# Designing a nanobody against a DUF4102 domain-containing protein

The surface covered by the nanobody combined strands rich in lysine and arginine, a partly hydrophobic helical face, and a neighboring loop. It belonged to a DUF4102 domain-containing protein from Gammaproteobacteria, and the sequence used may be one domain of that protein. All structures and outcomes here came from computation rather than measurement, and real binding may differ.

Target: MKLCARQVAASRPMVTPYKMTDGGGLYLEVNTNGSKAWRMKYRFGGKEKRLSFGMYPLVSLADAPIIFRRVSHEYIYGSKKY

Starting nanobody: QVQLQESGGGLVQAGSSLRLACAATGSDFSKYNVGWYRQAPGKQRGMVAIIYVVGFRKYADSVKGRFTISRDNAKNTVYLQMNSLKPEDTATYYCHALLFAEEDEGEPAPDYWGQGTQVTVSS

Predicted structure:
Amino acid sequence: MKLCARQVAASRPMVTPYKMTDGGGLYLEVNTNGSKAWRMKYRFGGKEKRLSFGMYPLVSLADAPIIFRRVSHEYIYGSKKY
Amino acid sequence: QVQLQESGGGLVQAGSSLRLACAATGSDFSKYNVGWYRQAPGKQRGMVAIIYVVGFRKYADSVKGRFTISRDNAKNTVYLQMNSLKPEDTATYYCHALLFAEEDEGEPAPDYWGQGTQVTVSS
Repeated sequence: MKLCARQVAASRPMVTPYKMTDGGGLYLEVNTNGSKAWRMKYRFGGKEKRLSFGMYPLVSLADAPIIFRRVSHEYIYGSKKY
Repeated sequence: QVQLQESGGGLVQAGSSLRLACAATGSDFSKYNVGWYRQAPGKQRGMVAIIYVVGFRKYADSVKGRFTISRDNAKNTVYLQMNSLKPEDTATYYCHALLFAEEDEGEPAPDYWGQGTQVTVSS
């Protein structure tokens, strides 16, 4: 399910960190301290890995998929595939 | 701990240029997604430009064609070249750095802010 602006704006920290997925390996991680990081999920060496590429609301929900697509493509193409 | 120091702000006339610098200590800046954000009084902090570790650059629509973000890894510094400045560009400009490295699930992403530098553009 694609995230909508209301879901993201209404998200609150919980006793443990949690994810709100947007699909395709893009998700927002809500940490216990209330910080919200846009993360990309990928696989390397048989292991699932993750990186943060932005912070909500500095990187908006509208921009996150655009940035995700560009950063993940360049990252996969340029370095981690080898 | 990463520490960020902005410089290069000032009072200029419309149409002028300025170059902001964000110098980092305490870590290798080449491993960070680095951005410039600005905030005018009474407004929310907004993205101006970001340069990603992978080389991708993103600009706010309001500054495209006028501002250029660049990175000098030898000097551990990120720059914002601001041309054709307008009164609307008046704000405090902040540097933000976000580590682009493999993370554990649930671990907070390490990010850092500078103290800001004032840019004032008179008409």

Numbering runs sequentially along each chain, not by an antibody scheme. Each round made replacements in the template, meaning the best nanobody so far, and was compared with it.

Round 1. Glu103Asp + Ala109Leu altered the binder's CDR3. Glu103 had formed a salt bridge with target Arg39 and hydrogen bonds with Arg50 and Ser52, while Ala109 only grazed that area. The pair was predicted to be severely damaging. No reliable pose emerged; shorter reach at 103 or crowding at 109 could have been responsible.

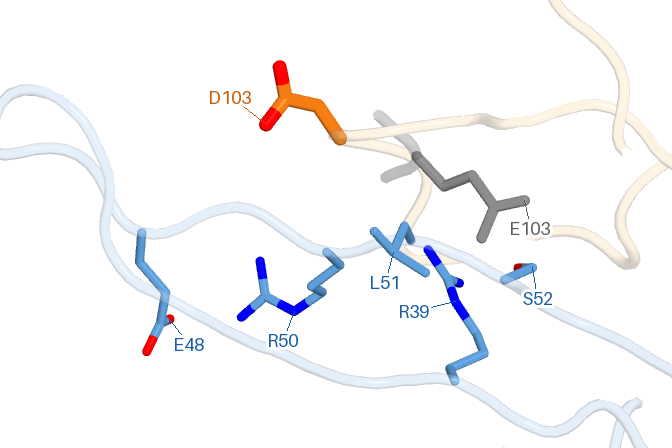
Glu103Asp near target Arg39, Arg50 and Ser52, with the old side chain gray, the new one orange and target residues blue. Here and below, any dashes link polar atoms that lie close in one sampled model; some don't hold up in repeat predictions, and the text doesn't count them.

Round 2. Tyr52Asn + Asp104Glu changed a CDR2 ring resting on the target's helical Ile67 and Val71, and a CDR3 residue whose backbone bonded to target Arg39. The modelled interface deteriorated. Asn52 hydrogen-bonded to the backbone of target Phe53, but Glu104 found no lasting partner. The new bond probably could not repay the lost contacts.

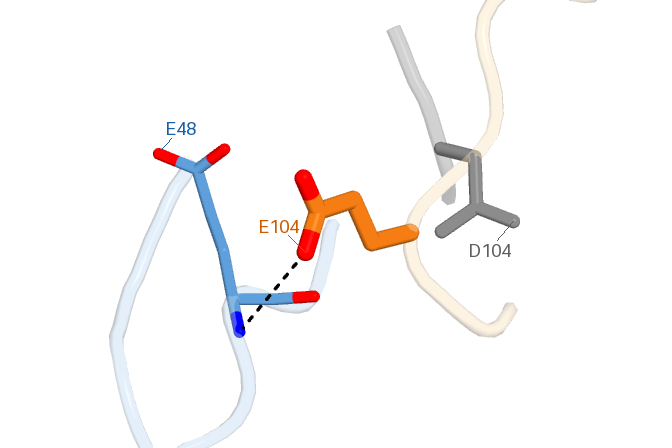
Asp104Glu near target Glu48, with the old binder laid onto the new pose.

Round 3. Tyr52Asp + Glu107Asp replaced the same ring and shortened a CDR3 residue whose backbone bonded to target Arg39. The result was computed to be highly unfavorable. The binder could not be placed with confidence, perhaps because a charge suited the hydrophobic patch poorly, although either replacement could have contributed.

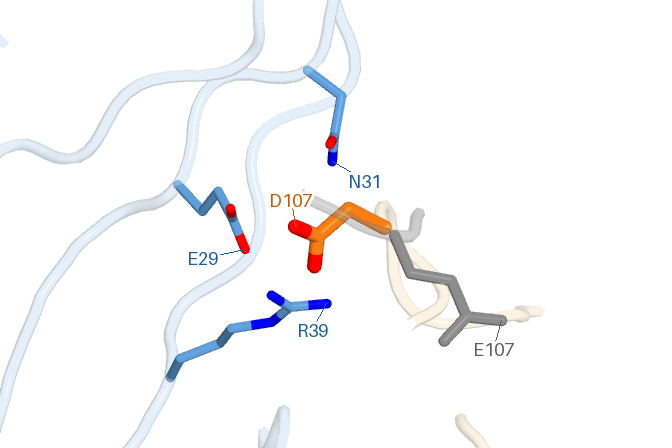
Glu107Asp near target Glu29, Asn31 and Arg39, with the variant laid onto the earlier design's pose.

Round 4. Tyr52Ala alone removed the ring lying against target Ile67 and Val71. This was predicted to be very damaging, and no dependable pose remained. Since alanine adds no charge, the result suggested that the ring's bulk mattered, consistent with the asparagine and aspartate variants.

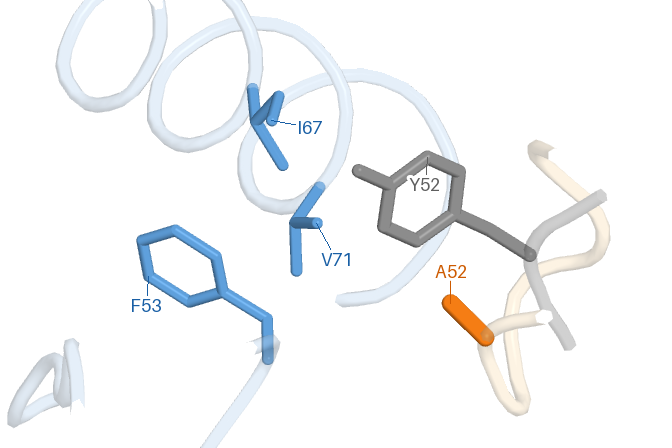
Tyr52Ala beside target Phe53, Ile67 and Val71.

Round 5. Tyr52Asp + Leu98Tyr combined loss of that ring with enlargement of a CDR3 leucine lying along target Ser52, Phe53 and Gly54. The modelled interface deteriorated sharply, leaving the pose uncertain. Losing Tyr52 could have sufficed, so little was learned about position 98.

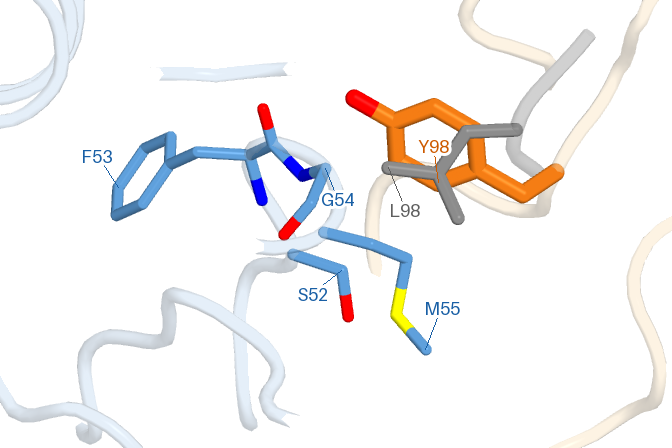
Leu98Tyr beside target Ser52, Phe53, Gly54 and Met55.

Round 6. Phe56Leu + Gly106Arg changed a CDR2 ring that lay against target Ile67 and Arg70, and a CDR3 glycine whose backbone bonded to target Glu29. Together they were computed to be strongly unfavorable. No convincing pose was found. Leucine may have covered the helix less well, or arginine may have restricted the loop near an already basic surface.

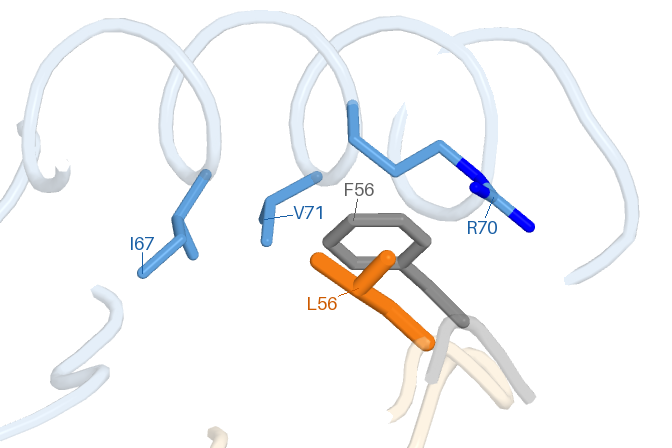
Phe56Leu beside target Ile67, Arg70 and Val71.

Round 7. Pro108Leu + Ala109Asn altered neighbors in CDR3: the proline touched target Asn31, and the alanine brushed Ala37, Arg39, Ser52 and Met55. The prediction was of a severely damaging change. Leu108 still reached Asn31, while Asn109 made no persistent contact. These small differences explained little, though losing proline may have loosened the loop.

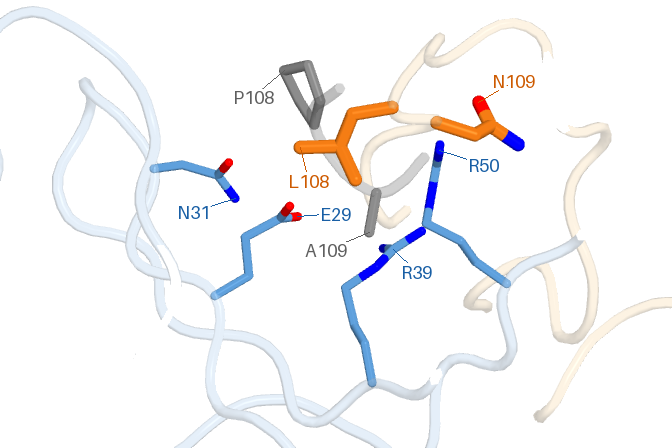
Pro108Leu + Ala109Asn near target Glu29, Asn31, Arg39 and Arg50, with the old binder laid onto the new pose.

Round 8. Ala101Glu + Asp111His replaced CDR3 residues that scarcely reached the target, the first near its Arg50 and Leu51, the second near its Met55. The modelled interface improved, and this became the template. Glu101 hydrogen-bonded to target Tyr42 and Tyr75 and lay against Leu51, while His111 settled on Met55. Binder framework Arg45 also met target Leu58. Both replacements seemed to fill unused space, and their contributions could not be separated.

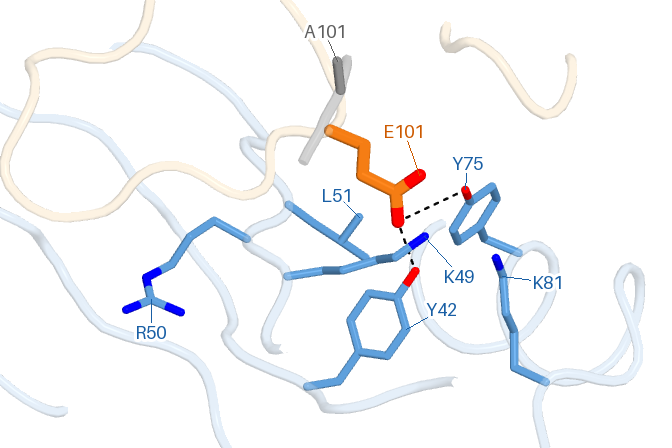
Ala101Glu among target Tyr42, Lys49, Leu51, Tyr75 and Lys81.

Round 9. Glu107Asn + Ala109Pro changed a residue bonded through its backbone to target Arg39, and the alanine skimming target Ala37, Arg39 and Ser52. The pair was predicted to be advantageous and was carried forward. Asn107 kept the backbone bond, Pro109 fitted against those same residues, and binder Glu101 gained a salt bridge to target Lys81. Proline may have added packing while stiffening the loop, but it was not tested alone.

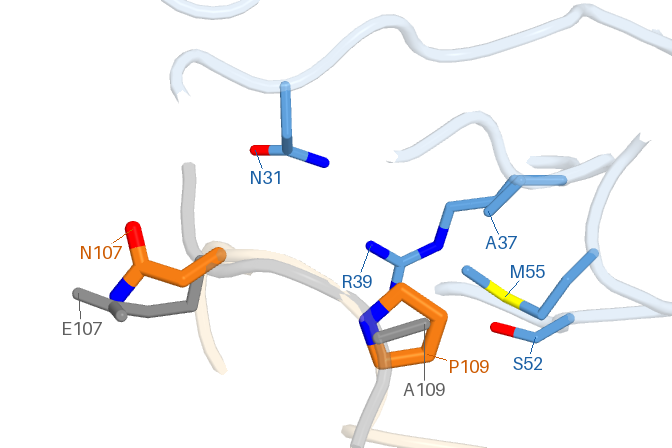
Glu107Asn + Ala109Pro near target Asn31, Ala37, Arg39 and Ser52.

Round 10. Glu103Trp replaced a glutamate that, in the current template, formed salt bridges with target Lys47 and Lys49. It was computed to be very unfavorable. Trp103 made only a backbone hydrogen bond to target Arg39, and binder Asn33 and Tyr52 lost their bonds to the target backbone. A bulky neutral ring apparently could not stand in for the acid.

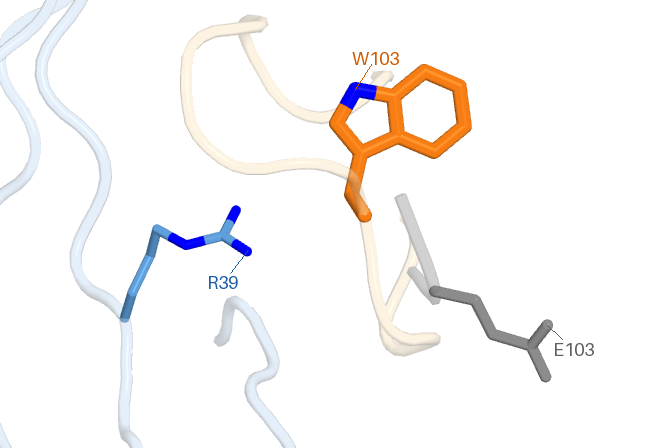
Glu103Trp near target Arg39, with the old binder laid onto the new pose.

Round 11. Glu102Asp + Asn107Ala shortened two CDR3 residues. Glu102 had a salt bridge to target Arg39 and a backbone bond to Arg50; Asn107 bonded to Arg39 through its backbone. The pair was predicted to be tolerated, with essentially no change, and the template was kept. All those interactions survived, probably because aspartate retained the charge and backbone bonds need no particular side chain.

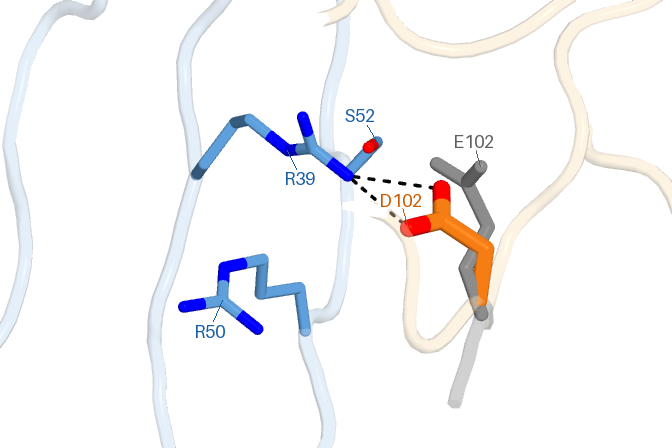
Glu102Asp beside target Arg39, Arg50 and Ser52.

Round 12. Phe100Met exchanged a CDR3 ring that touched target Leu51, Val71 and Tyr75 and paired its backbone with Ser52. The replacement was computed to be favorable and entered the template. Met100 kept all but the Val71 contact. Binder Val53 now reached target Tyr75, and Glu101 moved against target Lys49, giving up its bonds to Tyr75 and Lys81. A flexible hydrophobic chain may have let its neighbors settle better.

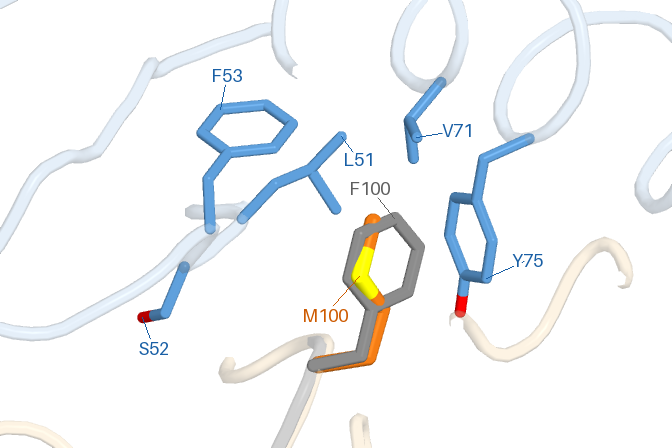
Phe100Met among target Leu51, Ser52, Val71 and Tyr75.

Round 13. Leu99Asn made polar a CDR3 residue that hardly touched target Ser52. The modelled interface deteriorated greatly. Asn99 was equally peripheral, yet binder Arg45, Tyr52 and Val53 lost target contacts. Local contacts did not explain this; the leucine may have supported the binder's own loop.

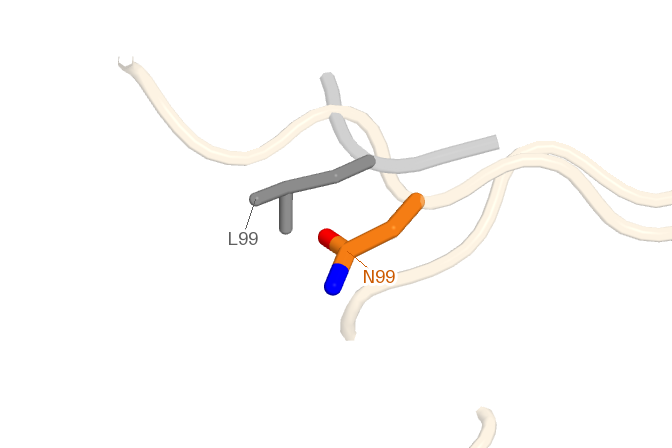
Leu99Asn, with no target residue close enough to be drawn.

Round 14. Glu102Asp + Glu103Asp shortened the acids paired with target Arg39 and with target Lys47 and Lys49, respectively. This was predicted to be highly damaging. Asp102 kept its salt bridge and added one to target Arg50, whereas Asp103 had no stable partner. Since Asp102 had been tolerated in round 11, suspicion fell on position 103.

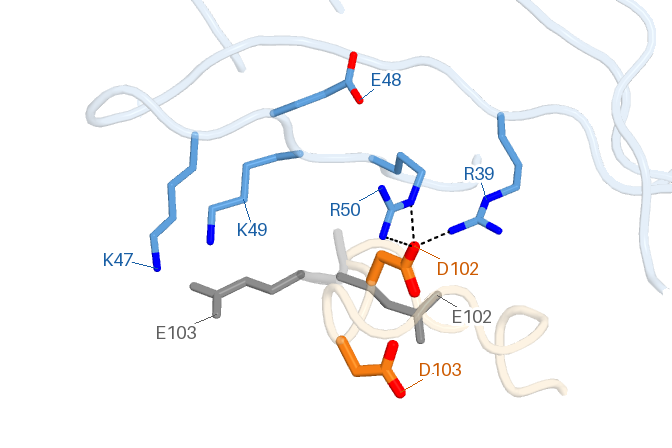
Glu102Asp + Glu103Asp near target Arg39, Lys47, Lys49 and Arg50.

Round 15. Met100Phe + Glu101Lys restored the ring where methionine touched target Leu51 and Tyr75, and reversed the charge of a residue bonded to target Tyr42 and Lys49. The computed effect was strongly unfavorable, with no trustworthy pose. Earlier templates had accommodated Phe100, so repulsion between binder Lys101 and target Lys49 was a plausible, though unisolated, cause.

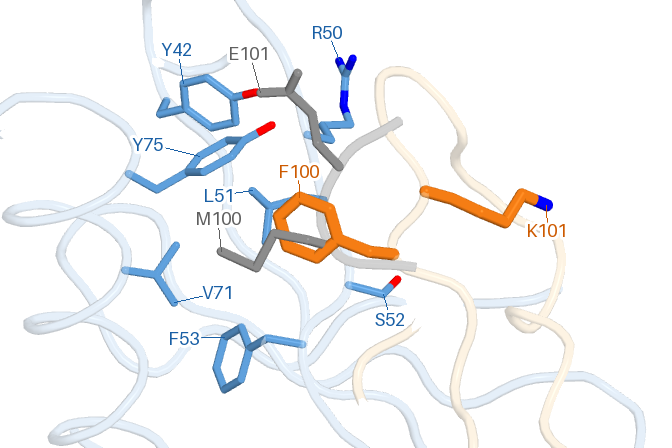
Met100Phe + Glu101Lys near target Tyr42, Arg50, Leu51 and Tyr75.

Round 16. Asn33His + Leu98Phe enlarged a CDR1 residue bonded to the backbone of target Ser52, and the leucine lying along target Ser52 to Gly54. The modelled interface deteriorated substantially. Both kept their contacts, with His33 adding target Phe53 and Phe98 adding Met55, but binder Tyr52 lost its hold on Phe53. The new rings may have crowded out an established neighbor.

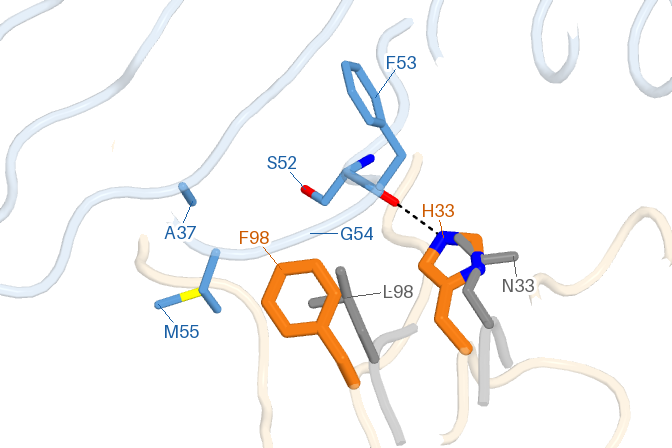
Asn33His + Leu98Phe near target Ser52, Phe53, Gly54 and Met55.

Round 17. Glu103Asp alone shortened the acid bridging target Lys47 and Lys49. It was predicted to be severely damaging. Asp103 lost those salt bridges and merely brushed target Arg50. Because the charge was unchanged, reach appeared to be essential, which could also account for round 14.

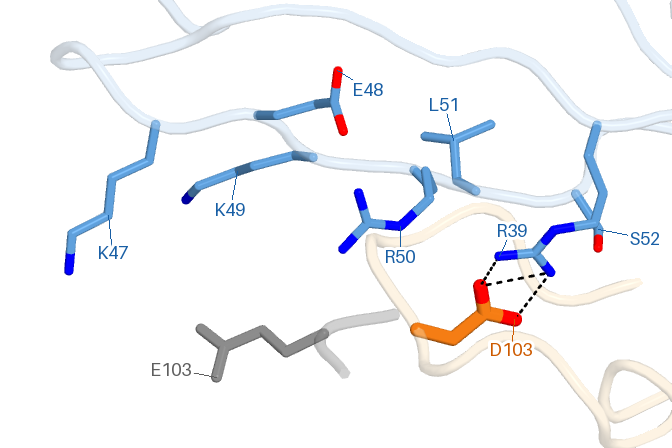
Glu103Asp near target Lys47, Lys49 and Arg50.

Round 18. Asn107Asp + Pro109Asn changed a residue now only lightly touching target Glu29, Asn31 and Arg39, and the proline seated on target Ala37, Arg39 and Ser52. The combination was computed to be highly unfavorable, and the pose became unreliable. Lost proline packing and rigidity may have mattered, as might a short acid near target Glu29.

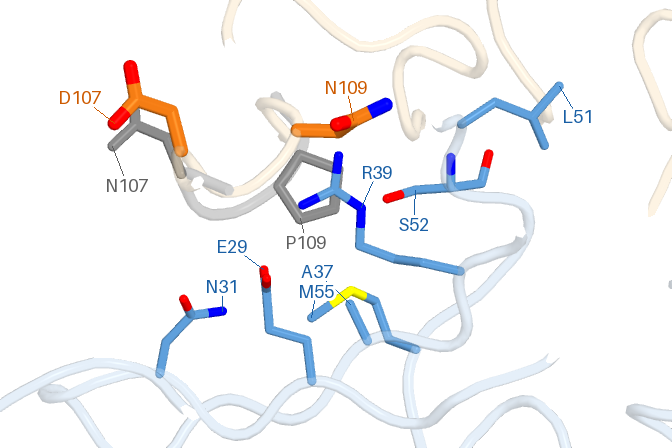
Asn107Asp + Pro109Asn near target Glu29, Asn31, Ala37, Arg39 and Ser52.

The best design was the template from round 12, carrying Phe100Met + Ala101Glu + Glu107Asn + Ala109Pro + Asp111His. Its interface was confidently modelled and predicted to be far better than the starting one.

Final nanobody: QVQLQESGGGLVQAGSSLRLACAATGSDFSKYNVGWYRQAPGKQRGMVAIIYVVGFRKYADSVKGRFTISRDNAKNTVYLQMNSLKPEDTATYYCHALLMEEEDEGNPPPHYWGQGTQVTVSS

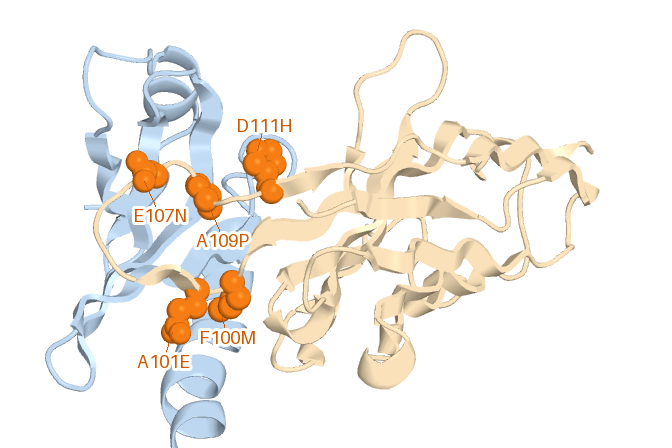
The final complex, with the target pale blue, the binder pale orange and side chains that differ from the start shown as orange spheres.

On the target's helical face, the predictions favored hydrophobic cover: binder Tyr52 over Ile67 and Val71, flanked by binder Val54 and Phe56, with binder Lys58 pairing with target Asp63. Flexible Met100 suited target Leu51 and Tyr75 better than phenylalanine. In the target's loop, Leu58 met binder Tyr37, Arg45 and Trp113, and Met55 met binder His111.

Along the basic strands, the predictions favored an acidic CDR3: binder Glu101 toward target Tyr42 and Lys49, glutamate or aspartate at 102 toward Arg39, and the full length of Glu103 toward Lys47 and Lys49. They also favored keeping binder Pro109 against target Ala37, Arg39 and Ser52, and the binder's Leu99 despite its slight contact.

The clearest things to avoid, according to the predictions, were shrinking binder Tyr52, shortening Glu103 or making it a bulky neutral residue, and making Leu99 polar. Positive charge at 101, rings at 33 and 98, and removal of the CDR3 prolines also looked unpromising, though each was tested only alongside another replacement.